# Fitting an antibody to the sheet and loops of RHE_CH01859

This site on the UPF0386 protein RHE_CH01859 from Rhizobium etli poses a mixed chemical problem. One loop presents a tryptophan and other hydrophobic side chains close to an aspartate, while the adjoining strands set charged groups among nonpolar ones. A binder has to cover the greasy surface without leaving those charges buried and unpaired.

Target sequence: MDISRTEQRILHLMAQGGRIEIIRDDNRKIENVSCFTRDGWLYPGVDLDLFRRLKRLKAIKSSGGQPYRITERGLRLVRSQLDNR

Starting antibody Fv: VH: QVQLVQSGAEVKKPGSSVKVSCKASGGTFRRFPYHWVRQAPGQGLEWMGGISLKYDIEDYNQRFKGRVTITADESTSTAYMELSSLRSEDTAVYYCARGMDRAEGFAVFAYWGQGTLVTVSS VL: DIVMTQTPLSLSVTPGQPASISCRSSQSLLGSNGINYLHWYLQKPGQSPQLLIYFASNRASGVPDRFSGSGSGTDFTLKISRVEAEDVGVYYCMQTLVLPHTFGQGTKLEIK

The two are predicted to dock like this:
Amino acid sequence: MDISRTEQRILHLMAQGGRIEIIRDDNRKIENVSCFTRDGWLYPGVDLDLFRRLKRLKAIKSSGGQPYRITERGLRLVRSQLDNR
Amino acid sequence: QVQLVQSGAEVKKPGSSVKVSCKASGGTFRRFPYHWVRQAPGQGLEWMGGISLKYDIEDYNQRFKGRVTITADESTSTAYMELSSLRSEDTAVYYCARGMDRAEGFAVFAYWGQGTLVTVSS
Amino acid sequence: DIVMTQTPLSLSVTPGQPASISCRSSQSLLGSNGINYLHWYLQKPGQSPQLLIYFASNRASGVPDRFSGSGSGTDFTLKISRVEAEDVGVYYCMQTLVLPHTFGQGTKLEIK
Repeated sequence: MDISRTEQRILHLMAQGGRIEIIRDDNRKIENVSCFTRDGWLYPGVDLDLFRRLKRLKAIKSSGGQPYRITERGLRLVRSQLDNR
Repeated sequence: QVQLVQSGAEVKKPGSSVKVSCKASGGTFRRFPYHWVRQAPGQGLEWMGGISLKYDIEDYNQRFKGRVTITADESTSTAYMELSSLRSEDTAVYYCARGMDRAEGFAVFAYWGQGTLVTVSS
Repeated sequence: DIVMTQTPLSLSVTPGQPASISCRSSQSLLGSNGINYLHWYLQKPGQSPQLLIYFASNRASGVPDRFSGSGSGTDFTLKISRVEAEDVGVYYCMQTLVLPHTFGQGTKLEIK
């Protein structure tokens, strides 16, 4: 399974303890996302489409709706990309 | 004690560029992110962007449409903000700021430079 | 962008009396970790801004305890229990949950 360089960067940050926070509107629809590093710095490269793709890949998940954190599958995707170098 | 010392005031013509420096002392430079905030005369505060050497990340306020470039030089402990294609409405005081020394506090501006007045006039 | 709306925009207070400033955000600033990413700054005349309150309710180092912050989600309040002459200036709220980081318009506090 190929992931983009941007997806790889995000999953790498999340593997180091990062998370994705979601922001919902009044109708509980996801309006925006914020990707935080472990220390709380915002990474600007995550939009809703990329967030949804990472969910479809099962590379991230949440418990209770948020935050989203990397999964075991996500960790394998990052390690697989590094090994193919 | 953390100190942020900025370069001096500048007078610029429209269409030119300005590069403001911010020298940090009293901490490990690359550990913390540095931000730039501007204030037009009589107006409020506007966040322009920030840089983290730790994560190799630059964040920009898209209102500046790529006219702003934020860089840093670890060897001199100095952050820079360059604003290109200057307009008269870019006349403002430009502040650098650094976050708190704690988790989740990197965008909480606990330390501020003295400000650099940039005047853009024909 | 998250819009930060401060009220009032101007406040004139008799020394020794309390003051209260409201900040409302267009989206919730409450993170999943229970932190509200809302901060307050004071800019005294002729000076750089200084941090007063971070994460809605925590006083920054050196800030007198007559300053307090409260609120959660979209509605936040800064209170000064007894206004002193050195409290004059412009108060700004700021959010850091979503890029770009945004400030309120400011509230100018003056002594009557």

All structures and effects on binding here are computed, not measured, and reflect how a structure predictor judges the interface. Antibody residues carry HC or LC for the heavy or light chain and are numbered sequentially along each; residues without a prefix belong to the target.

In the starting model, the heavy chain surrounds W41 and D39, while the light chain lies across the strands at E21, I23 and F36 and reaches L42 and P44. Each trial modifies the reference, meaning the best design so far, and is compared with it. Replacements carry forward only when they improve on it.

## 1. HC F106K and LC V98R

Together, HC F106K and LC V98R are predicted to be deleterious. In the reference, HC F106 in CDR-H3 lies against D39 and W41, and LC V98 in CDR-L3 against I23. Both hydrophobic side chains become cations, and the variant cannot be placed reliably, leaving the responsibility unresolved.

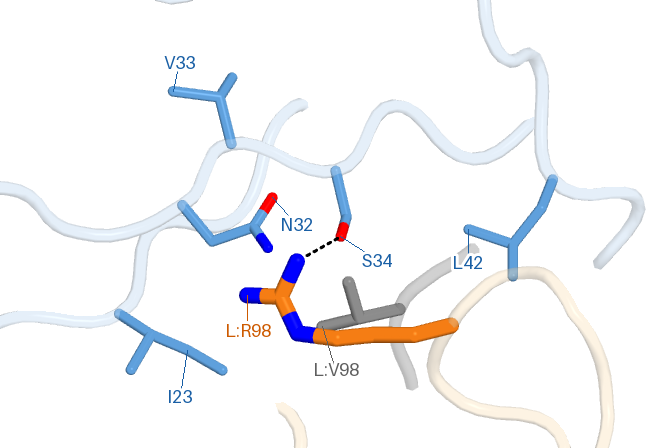
LC V98R beside target I23, N32, V33, S34 and L42, with the old side chain gray, the new one orange and the target blue. The close-ups each come from a single predicted structure, whose polar contacts are dashed; the discussion ignores those that don't recur across predictions.

## 2. HC S52N and LC S32V

The calculation strongly disfavors HC S52N with LC S32V. HC S52 in CDR-H2 sits against W41, while LC S32 in CDR-L1 hydrogen-bonds to E21 through both backbone and side chain and rests on Q66 and P67. No dependable complex emerges; the lost hydroxyl or crowding at either site could be responsible.

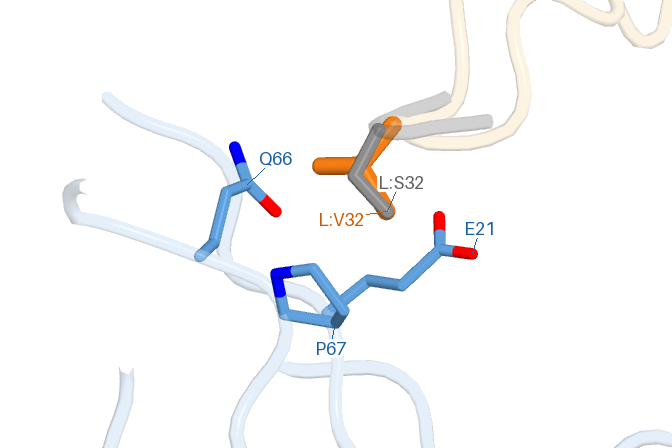
LC S32V with target E21, Q66 and P67.

## 3. HC Y55Q and HC I57T

HC Y55Q plus HC I57T is expected to hurt badly. In CDR-H2, the tyrosine covers T37, D39 and W41 and hydrogen-bonds to D39, and the isoleucine meets W41 and Y43. The new arrangement is uncertain, but smaller, more polar side chains probably cover this loop poorly.

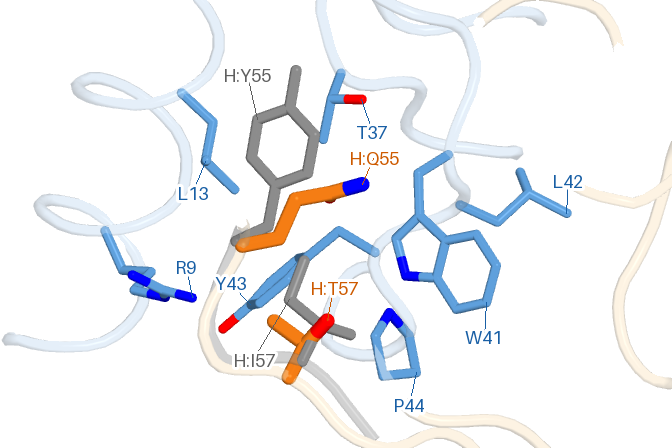
HC Y55Q and HC I57T laid onto the reference pose, with target R9, L13, T37, W41, L42, Y43 and P44.

## 4. LC S32I

On its own, LC S32I is predicted to be severely damaging. Isoleucine cannot reproduce the serine hydroxyl's bond to E21, and it brings branched bulk toward Q66 and P67. Although the variant has no trustworthy pose, the result suggests that this position needs something small and polar.

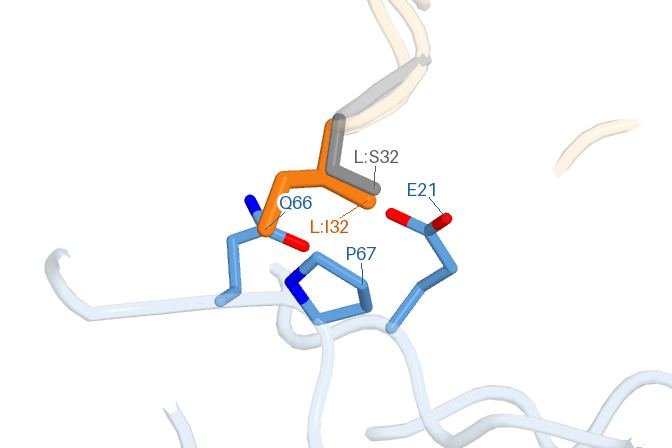
LC S32I laid onto the reference pose, with target E21, Q66 and P67.

## 5. HC P33I and LC S32V

Predicted affinity is much lower with HC P33I and LC S32V. The CDR-H1 proline that rests on W41 is gone, as is the hydroxyl serving E21, and the complex is poorly defined. Given trial 4, the valine might suffice to explain this, so we learn little about the proline.

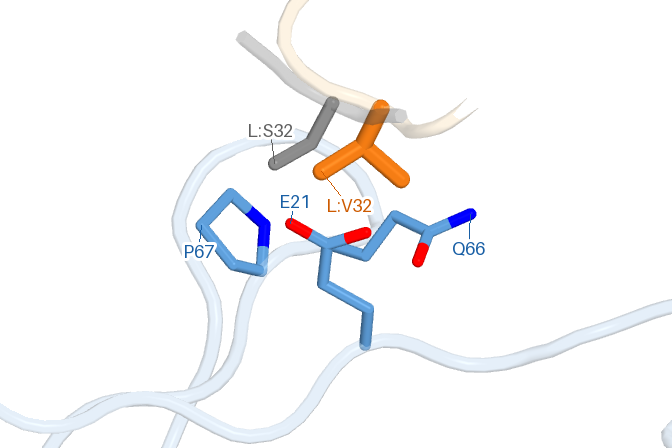
LC S32V near target E21, Q66 and P67.

## 6. LC H101I

LC H101I is predicted to be neutral. This CDR-L3 histidine only grazes L42, and isoleucine makes no consistent target contact, so there appears to be little direct interaction to lose. The reference keeps histidine.

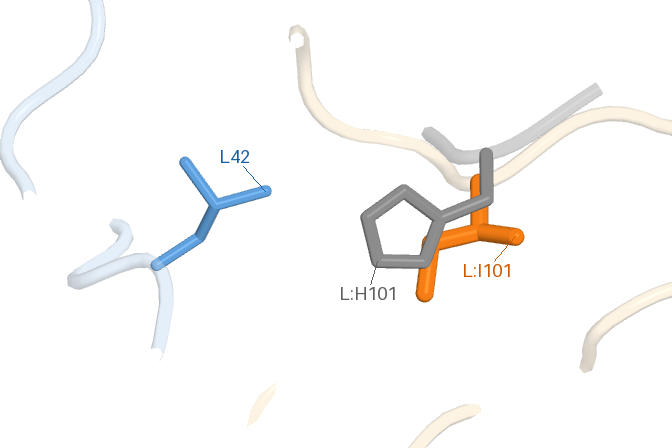
LC H101I with target L42.

## 7. HC S52V and LC H101W

Combining HC S52V with LC H101W is strongly disfavored by the calculation. The serine adjoins W41 and the histidine lies at the edge of L42, so both replacements add volume along the same target loop. Crowding is plausible, though there is no reliable geometry to locate it.

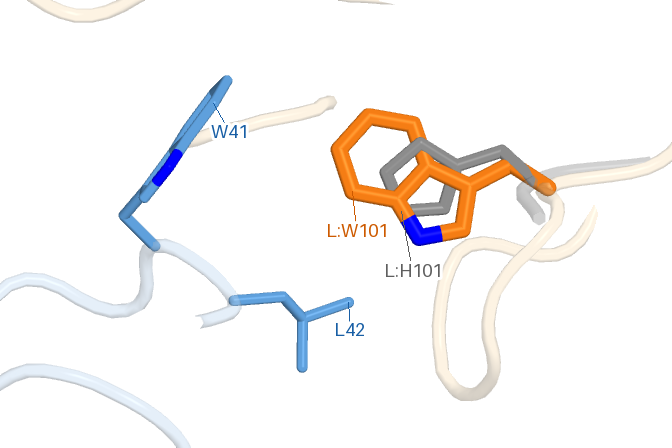
LC H101W laid onto the reference pose, with target W41 and L42.

## 8. HC G50R and LC L97P

HC G50R with LC L97P is predicted to be highly deleterious. HC G50 just brushes W41, where arginine may not fit. LC L97 covers F36 and makes a backbone hydrogen bond to S34, both of which proline could disturb by reshaping CDR-L3. Without a convincing model of the variant, either explanation remains open.

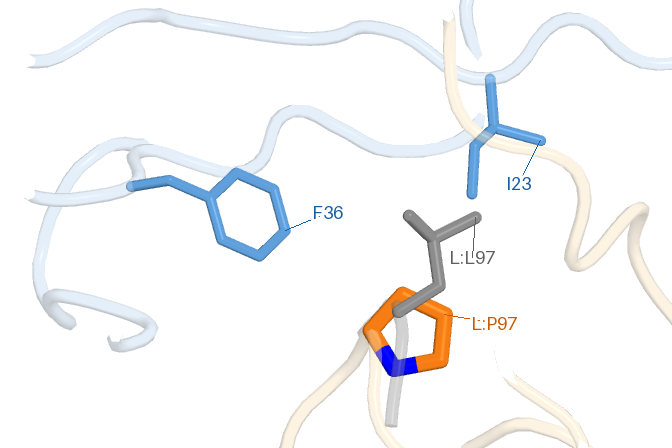
LC L97P with target I23 and F36.

## 9. HC I57Y and LC S32I

With HC I57Y and LC S32I, predicted affinity falls sharply. A larger ring replaces the isoleucine against W41 and Y43, the hydroxyl facing E21 disappears, and no clear binding mode results. Since LC S32I is very damaging alone, the tyrosine's effect cannot be read.

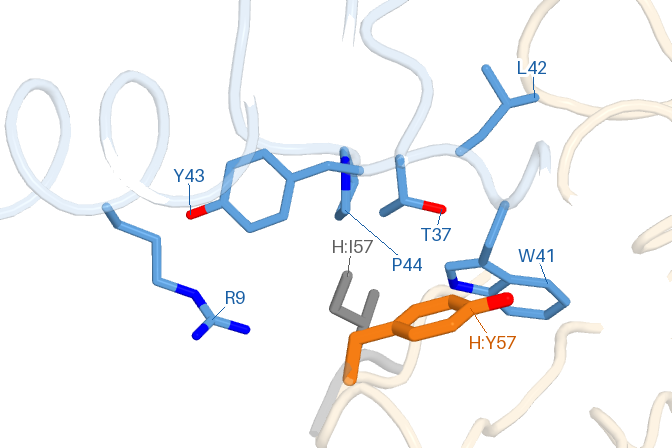
HC I57Y laid onto the reference pose, with target R9, T37, W41, L42, Y43 and P44.

## 10. HC F106R

HC F106R is predicted to be tolerated, without a gain. Arginine keeps phenylalanine's contact with W41 and turns the packing against D39 into a salt bridge. Elsewhere, HC Y55 gains L13, while HC D59 loses W41 and LC S32 loses P67. These shifts may cancel, but an aromatic ring seems dispensable here.

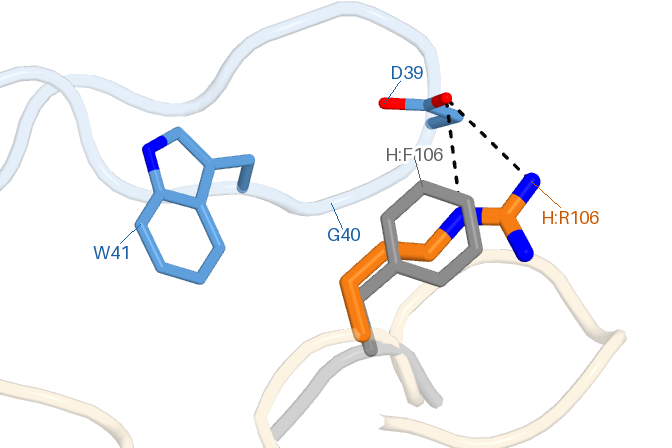
HC F106R with target D39, G40 and W41.

## 11. HC K54L and LC L99W

The pair HC K54L and LC L99W is expected to hurt greatly. Leucine cannot maintain the CDR-H2 lysine's salt bridge to D39, and tryptophan may be too large where LC L99 fits against L42 and P44. The variant's placement is uncertain, and the two effects are inseparable.

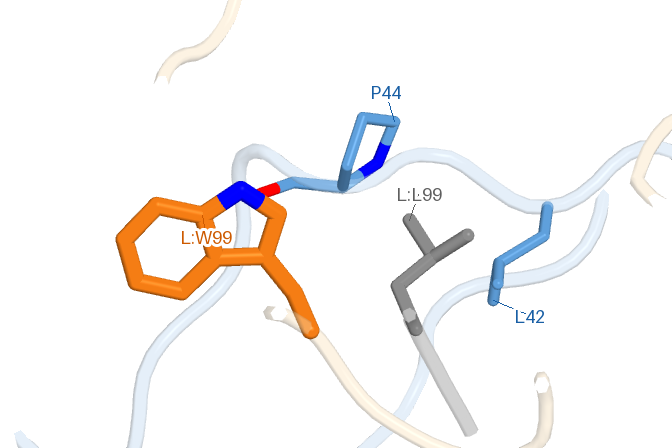
LC L99W with target L42 and P44.

## 12. LC L99M and LC H101I

The calculation disfavors LC L99M with LC H101I and gives no dependable pose. Because LC H101I is neutral alone, suspicion falls on methionine or on the combination. Leucine's branched shape may suit L42 and P44 better than a flexible chain does. The starting design remains the reference.

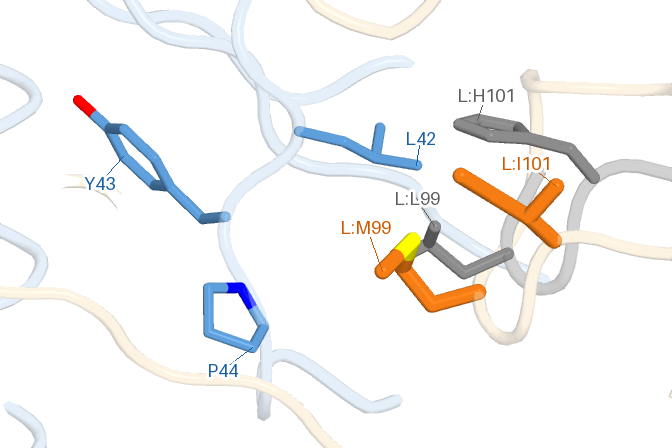
LC L99M and LC H101I with target L42, Y43 and P44.

## 13. HC R31D and HC F106K

HC R31D with HC F106K is predicted to be beneficial, and both enter the reference. In CDR-H1, aspartate lightly touches W41, whereas arginine has no persistent contact. The lysine retains phenylalanine's packing against W41 but not D39. LC Q27 also gains E31, and HC Y55 loses a backbone hydrogen bond to R9. These contacts do not clearly explain the gain, though the lysine shared with trial 1 is evidently acceptable in this setting.

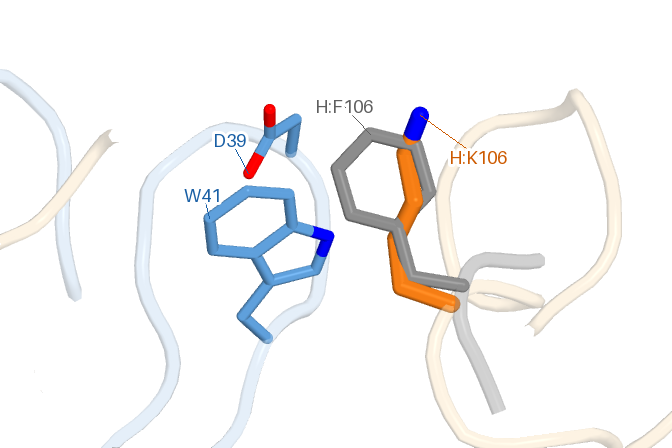
HC F106K with target D39 and W41.

## 14. HC A103P and HC A107N

Adding HC A103P and HC A107N is expected to help, so both are kept. Proline skims G40 as well as D39, which alanine already grazes, and asparagine reaches W41 from a position previously without steady contact. HC K106 shifts from W41 to D39. A stiffer CDR-H3, the new packing, or both could account for the improvement.

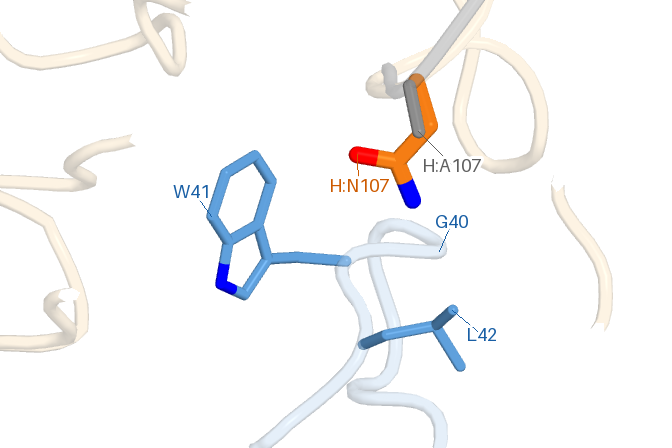
HC A107N with target G40, W41 and L42.

## 15. HC P103H

HC P103H leaves predicted affinity about the same. Histidine trades proline's glancing contacts with D39 and G40 for a hydrogen bond to the R38 backbone. That bond may merely offset the lost rigidity, and proline stays.

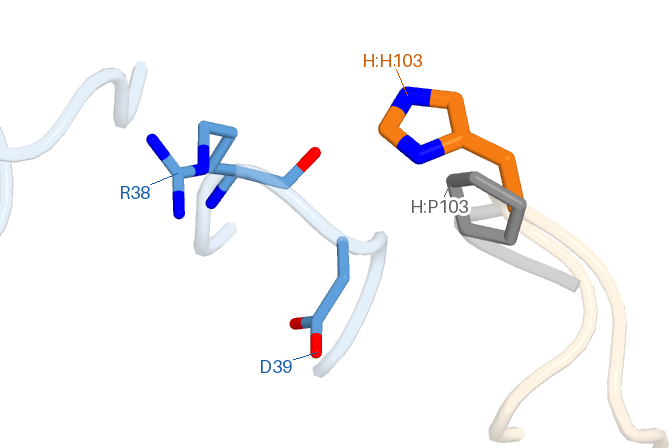
HC P103H with target R38 and D39.

## 16. LC S32T

LC S32T is predicted to be deleterious. Threonine preserves the hydrogen bonding to E21 and the packing against Q66 and P67, so the contacts do not explain the loss. The penalty is milder than for isoleucine, suggesting that the hydroxyl helps while branching carries a cost.

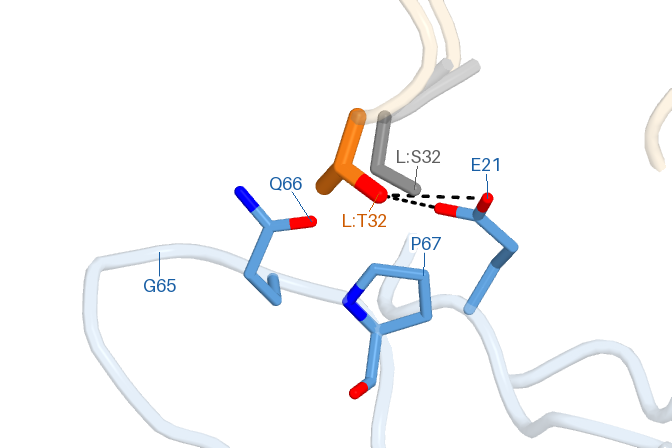
LC S32T with target E21, G65, Q66 and P67.

## 17. HC Y55H and HC I57E

HC Y55H with HC I57E is predicted to be very damaging. In the current reference, the tyrosine meets L13, T37 and D39 and hydrogen-bonds to D39, while the isoleucine covers W41, Y43 and P44. The variant is not reliably placed, but histidine may fall short of D39, and glutamate would bring charge to a largely nonpolar patch.

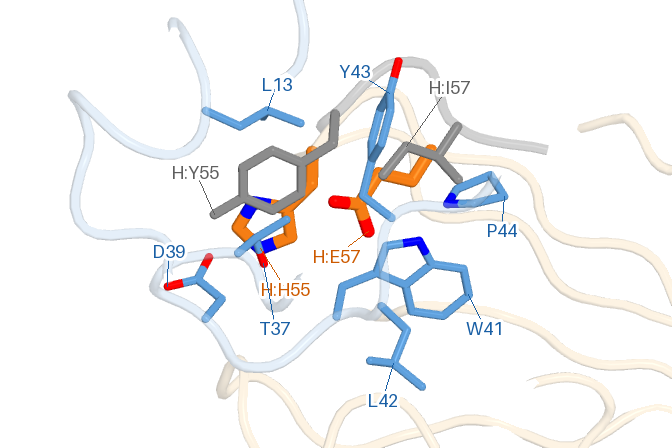
HC Y55H and HC I57E laid onto the reference pose, with target L13, T37, D39, W41, L42, Y43 and P44.

## 18. LC H101L

LC H101L is predicted to be advantageous and joins the reference. Like histidine, leucine only grazes L42. The contacts change in the heavy chain instead: HC K54 gains W41, HC K106 returns to it from D39, and HC H35 and HC I57 lose it. Indirect repacking is a reasonable inference, and isoleucine's neutrality in the earlier background suggests that shape or context matters beyond hydrophobicity.

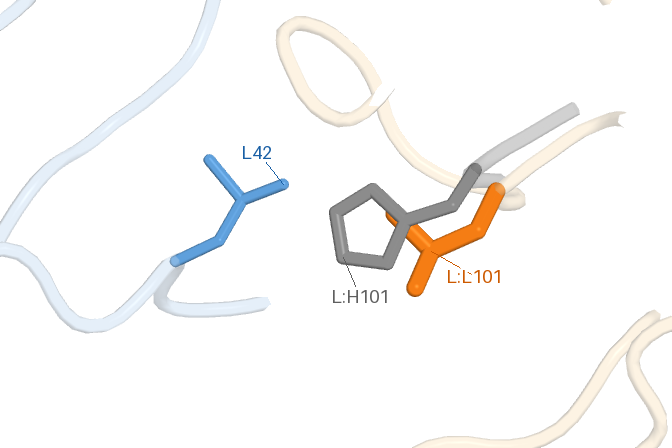
LC H101L with target L42.

## What this target wants from a binder

The best design carries HC R31D, HC A103P, HC F106K, HC A107N and LC H101L. The calculation strongly favors it over the start, with moderate confidence in the modelled interface.

Final design: VH: QVQLVQSGAEVKKPGSSVKVSCKASGGTFRDFPYHWVRQAPGQGLEWMGGISLKYDIEDYNQRFKGRVTITADESTSTAYMELSSLRSEDTAVYYCARGMDRPEGKNVFAYWGQGTLVTVSS VL: DIVMTQTPLSLSVTPGQPASISCRSSQSLLGSNGINYLHWYLQKPGQSPQLLIYFASNRASGVPDRFSGSGSGTDFTLKISRVEAEDVGVYYCMQTLVLPLTFGQGTKLEIK

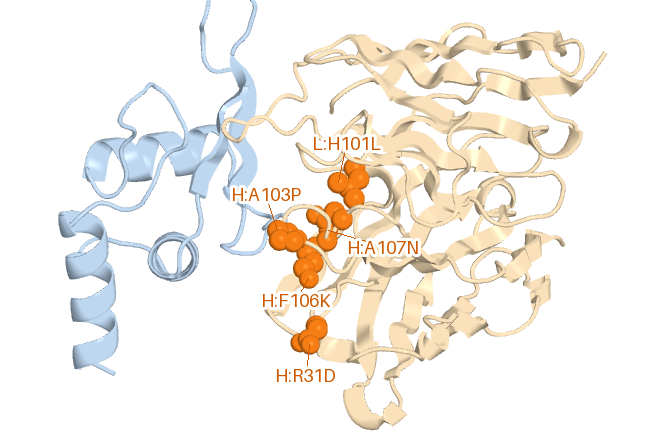
The final complex, with the target pale blue, the antibody pale orange and side chains that differ from the start as orange spheres.

The predictions favor enclosing W41 while pairing the nearby charges. Compact HC P33 and HC S52 meet the tryptophan alongside HC K54 and aromatic HC Y55, which also give D39 a salt bridge and a hydrogen bond. HC position 106 accepts a long basic side chain as well as a ring. Aliphatic HC I57 and LC L99 cover the stretch from L42 to P44.

On the strands, the favored arrangement has a small, unbranched hydroxyl side chain, LC S32, facing E21; this is the clearest single-position preference. LC L97 covers I23 and F36 and bonds through its backbone to S34. HC E104 and LC Y37 pair with R19, and LC Q27 hydrogen-bonds to E31 and N32.

The calculation disfavors branching at LC S32. Paired replacements also argue, less specifically, against extra bulk at HC G50, HC S52 or LC L99, and against smaller or more polar residues at HC Y55 and HC I57. The predicted gains come from keeping these central residues and adjusting those around the rim of the W41 loop.